# Shaping a minibinder against a Haloplanus DUF4164 protein

The surface this binder covers is a helical face of a DUF4164 family protein from Haloplanus, where arginines and acidic side chains lie among small residues. The binder is a miniprotein of 65 residues.

Target sequence: MAQQLELASEELRAAADLADGDEQDRLETQADSLADLVETGADHGRLARHENALREVEAATGDEVGEHIQAAMDAITEHRKTLDGV

Starting binder sequence: MSAEVRAFIQEYIEDPDYSFLGLIKDLQEMGLSREEAVSAIREYLEEEGLEDKLSFFLMLVKANQ

Co-folded model of the target and the binder:
């Protein structure tokens, strides 16, 4: 069950609510993508791309937005630990 | 910048999970230096009038010196 991916999506929507401009758009788009991956399944490659993109956005945000992004990345990392087929 | 590079950048940033740092690496694999890749992305964003993305990109490049 991809409970961690669902949590990640929720955290990114919370981050997007506090952000604006391009950061808000990217966070919302990634939240939508992760929600889709809950249903379609995700692999390490797709999740690594999300983590890299989120790390990049986090570097450009303030502390409050960044905390939500970090929580989302932590959730993605936890989900990846359940993917034994690395 | 070449039409090939321009099209690559345009298509790359349409993906929901894109990253500018990843784009720089992929452009380098296509043969550009890091400086050339940064310049190509900046020129694309300027030409397309994507001011929010341009501001973000320039801040990102500065932060990742």
């Amino acid at each position: 069950m991809a409970q961690q991916l669902e949590l990640a999506s929720e955290e990114l929507r919370a981050a997007a609510d506090l952000a604006d401009g391009d950061e808000q758009d990217r966070l919302e788009t990634q939240a939508d993508s992760l929600a889709d991956l809950v249903e379609t399944g995700a692999d390490h490659g797709r999740l690594a791309r999300h983590e890299n993109a989120l790390r990049e956005v986090e570097a450009a945000t303030g502390d409050e937005v960044g905390e939500h992004i970090q929580a989302a990345m932590d959730a993605i990392t936890e989900h990846r630990k359940t993917l034994d087929g690395v | 910048m070449s039409a090939e590079v321009r099209a690559f950048i345009q298509e790359y940033i349409e993906d929901p999970d894109y990253s500018f740092l990843g784009l720089i690496k992929d452009l380098q694999e296509m043969g550009l230096s890091r400086e050339e890749a940064v310049s190509a992305i900046r020129e694309y964003l300027e030409e397309e009038g994507l001011e929010d993305k341009l501001s973000f990109f320039l801040m990102l490049v500065k932060a990742n010196q």

The binder meets the target through a loop at positions 15 to 19, the start of its second helix, and its fourth helix. All structures and changes in binding described here are computed predictions, not measurements. Each mutant is made from, and compared with, the working design, meaning the best design so far.

## The binder's loop and fourth helix

The binder with Pro16Thr is predicted to be a weaker hit than the working design. Its loop proline rests against target Ser33, whereas the threonine mutant cannot be placed reliably on the target. A side chain that branches next to the backbone may fit poorly here, though no contact shows this.

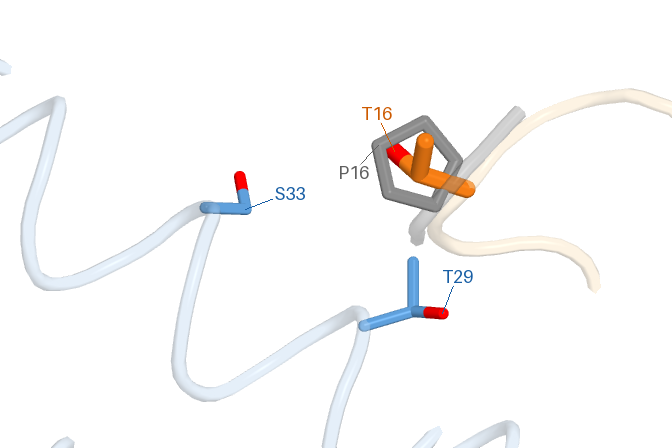
Pro16Thr beside target Thr29 and Ser33, with the old side chain in gray, the new one in orange and target residues in blue. Only one of the repeated predictions is pictured each time, with dashes for its possible hydrogen bonds; only those that persist from model to model count as bonds in the text.

The Tyr18Gln mutant shows greatly reduced predicted binding. In the loop, Tyr18 lies against target Arg26 and hydrogen-bonds to it through the backbone; with glutamine, the arrangement of the complex becomes uncertain. An aromatic ring offers arginine a broad, flat surface that glutamine probably cannot replace.

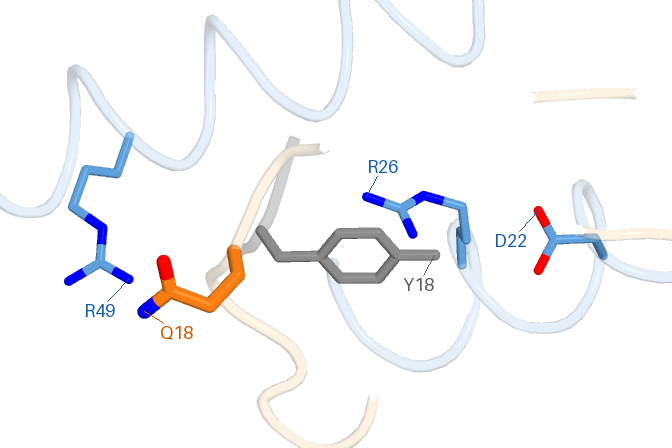
Tyr18Gln with target Asp22, Arg26 and Arg49.

With Leu60Gly, the binder is expected to associate far less readily. Leu60, in the fourth helix, leans on target Glu56, and the mutant has no dependable binding geometry. Glycine removes the side chain and tends to loosen helices, so either effect could contribute.

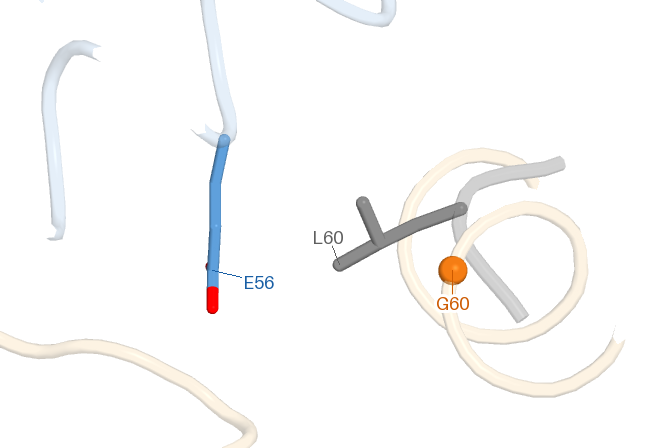
Leu60Gly next to target Glu56.

Asp15Ala gives a stronger predicted hit and is carried forward. The loop aspartate forms a salt bridge with target Arg49, which alanine only grazes, so the contacts do not explain the gain. Binder Asp17 also pairs with that arginine, and an additional exposed salt bridge may not repay the cost of shedding water.

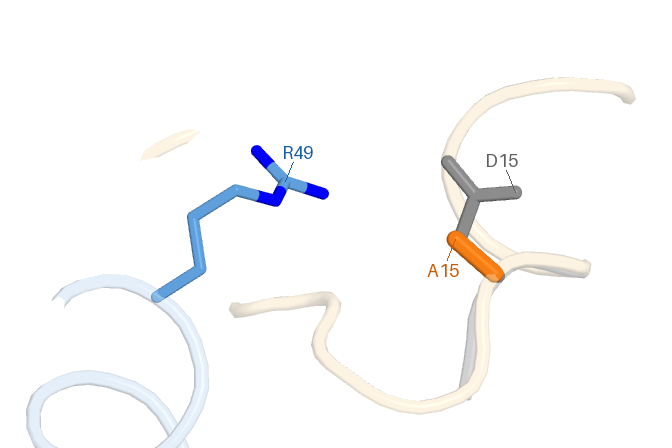
Asp15Ala next to target Arg49.

## Around target Glu56, Asp22 and Arg26

The Phe20Tyr mutant shows essentially unchanged predicted binding, and phenylalanine stays. At the start of the binder's second helix, both residues hydrogen-bond to target Glu56 through the backbone. Tyrosine also presses against that glutamate, to no evident benefit.

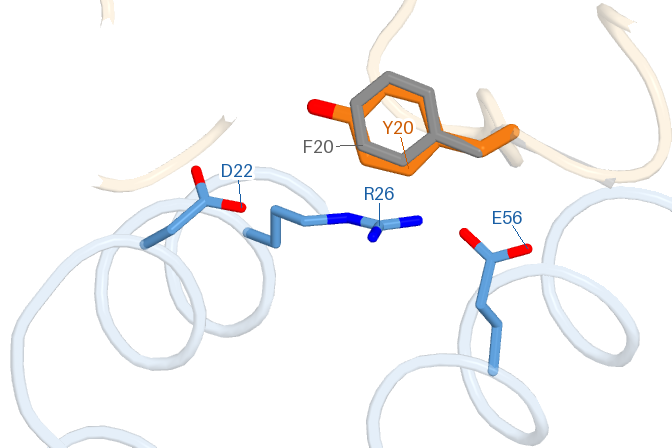
Phe20Tyr with target Asp22, Arg26 and Glu56.

The Lys53Phe mutant is modelled as associating far less readily. Lys53, in the binder's fourth helix, sits against target Asp22 and forms a salt bridge with it. No trustworthy complex emerges with phenylalanine, plausibly because a neutral ring cannot pair with the carboxylate.

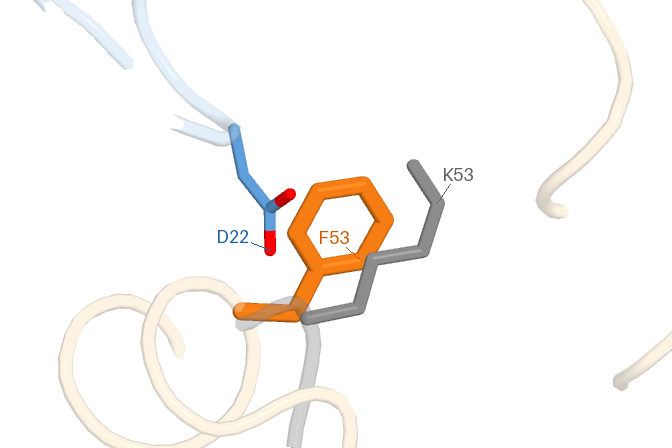
Lys53Phe beside target Asp22.

The binder with Lys53Asn is a far weaker hit in the prediction. It gives up the charge that pairs with target Asp22, and its position on the target is unresolved. Polarity alone seems insufficient without lysine's charge and reach.

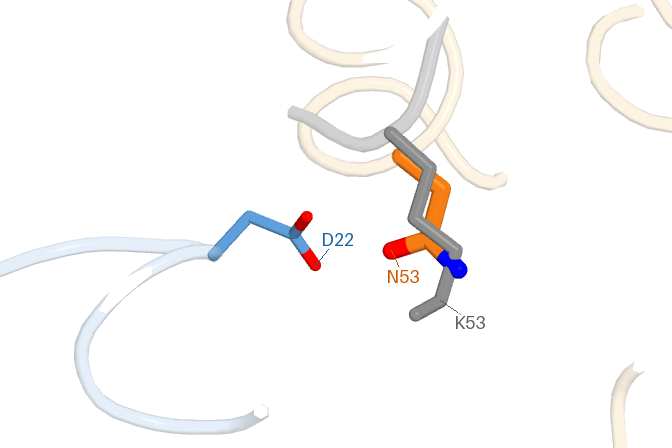
Lys53Asn beside target Asp22.

Phe20His sharply reduces computed binding. The backbone hydrogen bond from Phe20 to target Glu56 is in principle open to histidine too, yet the mutant finds no convincing fit. The larger, more hydrophobic ring may help hold this part of the binder in shape.

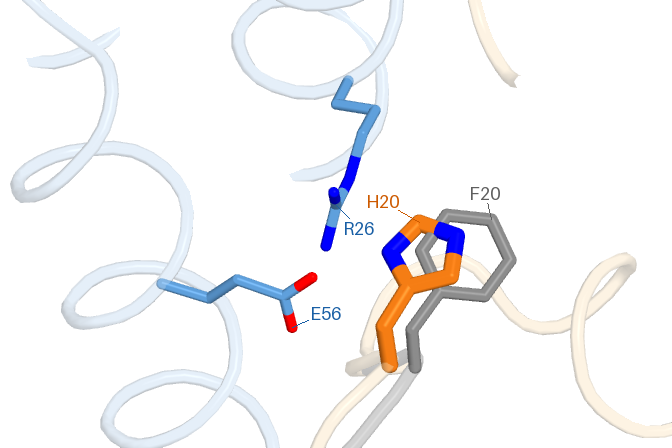
Phe20His with target Arg26 and Glu56.

With Tyr18His, the binder is predicted to associate much less readily. Tyrosine's packing and backbone hydrogen bond with target Arg26 give way to an ill-defined interface. Being aromatic is apparently not enough, perhaps because histidine offers arginine a smaller, more polar face.

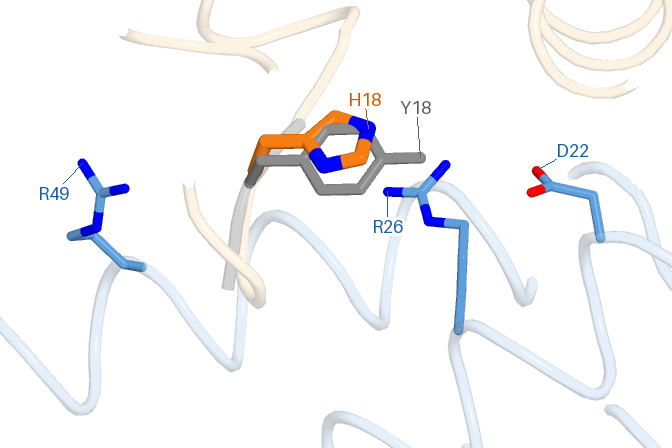
Tyr18His with target Asp22, Arg26 and Arg49.

## Binder helices facing the acidic residues

Phe56Asn makes a stronger predicted hit and joins Asp15Ala in the working design. In the fourth helix, phenylalanine touches target Glu56 and Ala60, while asparagine instead hydrogen-bonds to target Glu23. Binder Ser19 also gains contact with target Asn52. A small hydrogen-bond donor probably suits these acidic surroundings better than a bulky nonpolar ring.

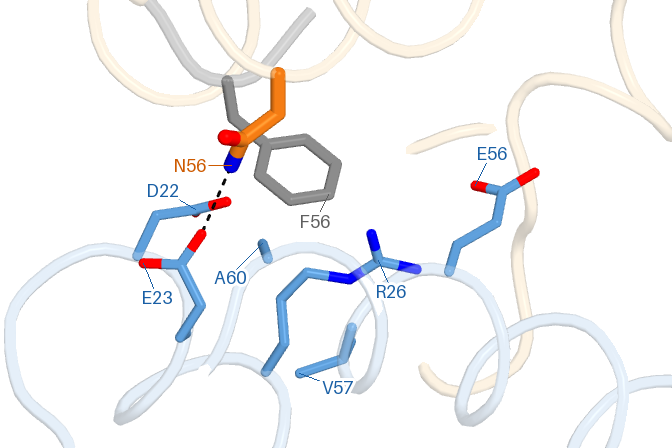
Phe56Asn among target Asp22, Glu23, Arg26, Glu56, Val57 and Ala60.

The Phe20Asp mutant shows reduced binding in the model. The backbone hydrogen bond to target Glu56 survives, but the new carboxylate sits near that glutamate, where repulsion is likely. Charge cannot be the whole story at this position, since histidine suffers a larger setback; both mutations remove a large hydrophobic ring.

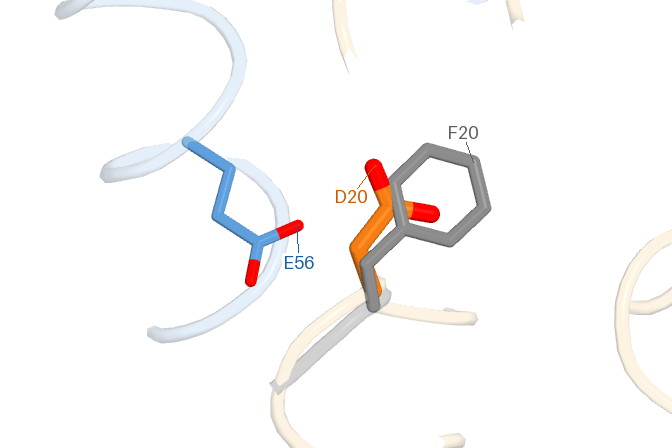
Phe20Asp next to target Glu56.

The Lys53Leu mutant is expected to associate far less readily. Leucine touches target Asp22 but cannot form lysine's salt bridge. Binder Leu50 now also meets that aspartate, and binder Glu51 makes a backbone hydrogen bond to it. Meanwhile, binder Asp52 approaches the like charge of target Asp20, and binder Ser19 loses contact with target Asn52. The added contacts apparently do not make up for the missing charge pair and these other shifts.

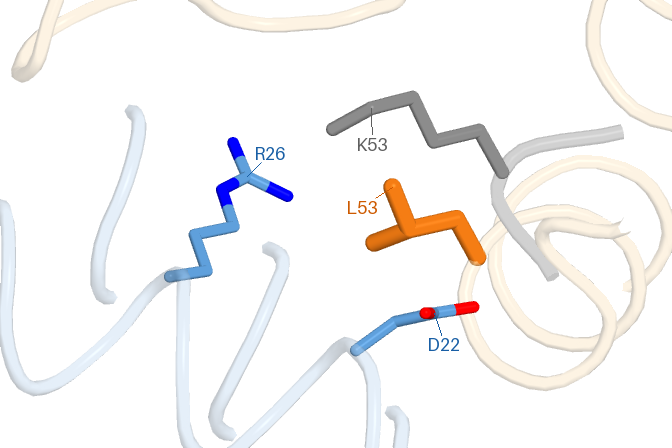
Lys53Leu with target Asp22 and Arg26.

## The loop and its junction with the second helix

The binder with Pro16Asp is computed to be a stronger hit, and the mutation is kept alongside Asp15Ala + Phe56Asn. Where proline simply rests on target Ser33, aspartate keeps that contact, adds a hydrogen bond to the serine and reaches target Thr29. This suggests that the earlier threonine result reflects side-chain fit more than a need for proline's rigidity.

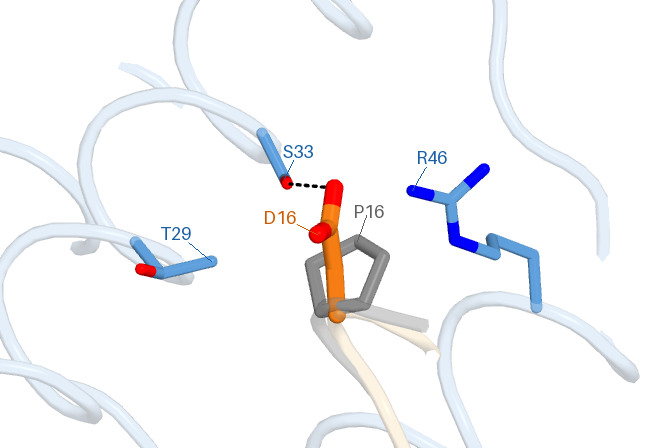
Pro16Asp with target Thr29, Ser33 and Arg46.

Leu21Val lowers predicted binding. Either residue, early in the second helix, makes a backbone hydrogen bond to target Glu56, so the contacts leave the loss unexplained. Valine is shorter and less comfortable in helices, which might weaken the structure supporting that bond.

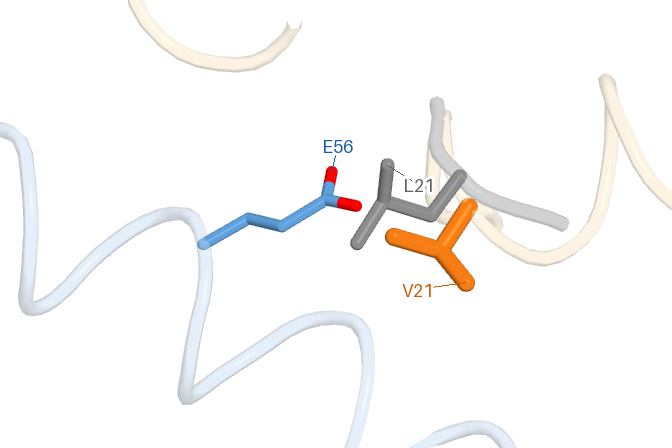
Leu21Val next to target Glu56.

Tyr18His, now made in the updated working design, is again predicted to associate far less readily. Here tyrosine has a further hydrogen bond to target Arg26, beyond its backbone bond and packing, while the histidine mutant has no reliable placement. The gains elsewhere do not seem to make tyrosine dispensable.

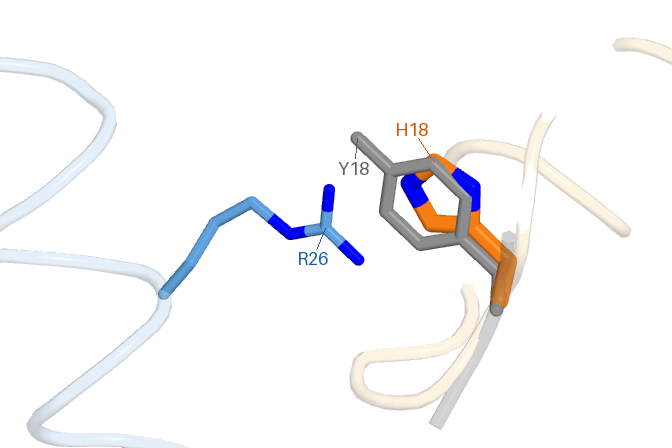
Tyr18His laid onto the earlier design's pose, beside target Arg26.

The Leu21Lys mutant shows greatly reduced modelled binding. Leucine's backbone bonds to target Glu56, but with lysine the complex is too uncertain to read contacts from. Although a positive charge near glutamate looks attractive, this result and valine's together suggest that leucine's hydrophobic shape matters more.

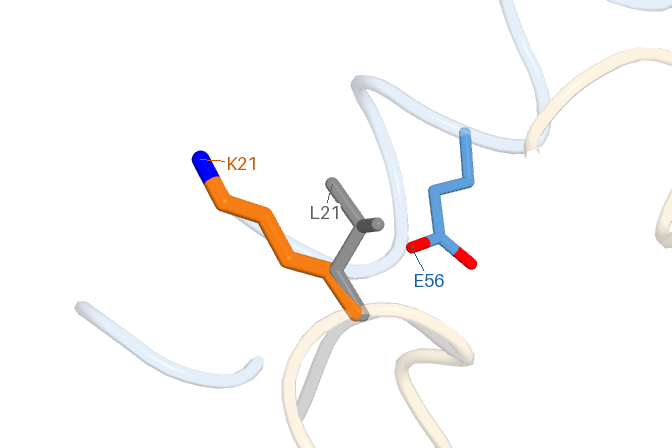
Leu21Lys laid onto the earlier design's pose, beside target Glu56.

With Tyr18Pro, the binder is expected to associate much less readily. Tyrosine's packing and hydrogen bonds with target Arg26 are replaced by no clear binding mode. Proline lacks both the aromatic ring and a backbone amide hydrogen, and it may also distort the loop.

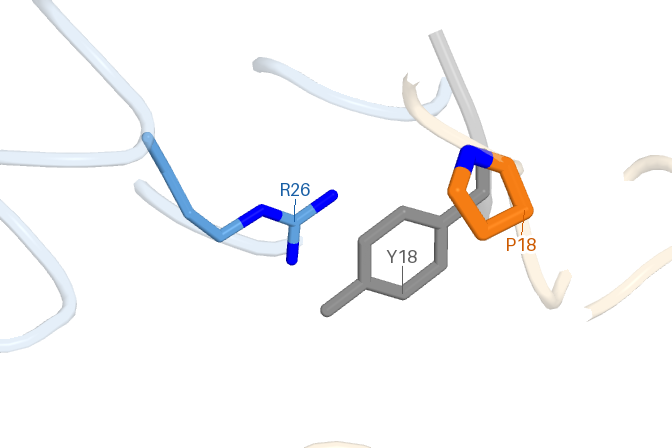
Tyr18Pro beside target Arg26.

## The interface as a whole

The best design overall carries Asp15Ala + Pro16Asp + Phe56Asn. It is predicted to bind far better than the starting binder, and its interface is modelled with confidence.

Final binder sequence: MSAEVRAFIQEYIEADDYSFLGLIKDLQEMGLSREEAVSAIREYLEEEGLEDKLSNFLMLVKANQ

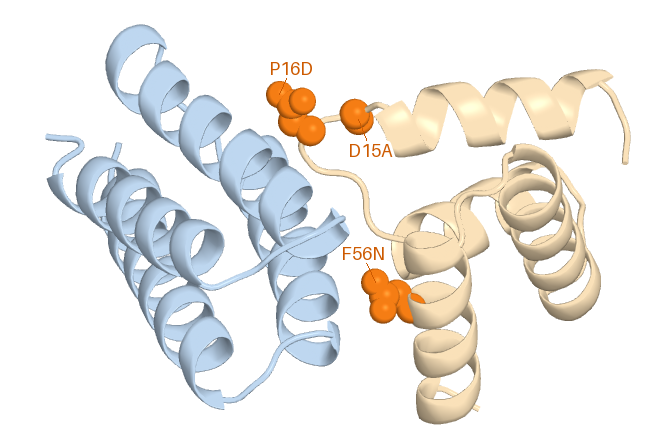
The whole final complex, with the target in pale blue, the binder in pale orange and the side chains of Asp15Ala + Pro16Asp + Phe56Asn as orange spheres.

The predictions favor a binder anchored by Tyr18 against target Arg26 and by a long, positive side chain, Lys53, against target Asp22. Binder Asp17 pairs with target Arg46 and Arg49, though no mutant tests its importance. Around target Glu56, the favored binder has phenylalanine or tyrosine at 20 and leucine at 21, both bonding through the backbone, with Leu60 packed alongside. Short side chains are preferred at other binder positions: alanine at 15, a hydrogen-bonding aspartate at 16 for target Ser33, and a polar asparagine at 56 for target Glu23.

The predictions argue against replacing the binder's Tyr18, removing the charge at 53, or cutting position 60 down to glycine. They also disfavor threonine at 16, histidine or aspartate at 20, and valine or lysine at 21, even where a nearby target charge seems to invite its opposite.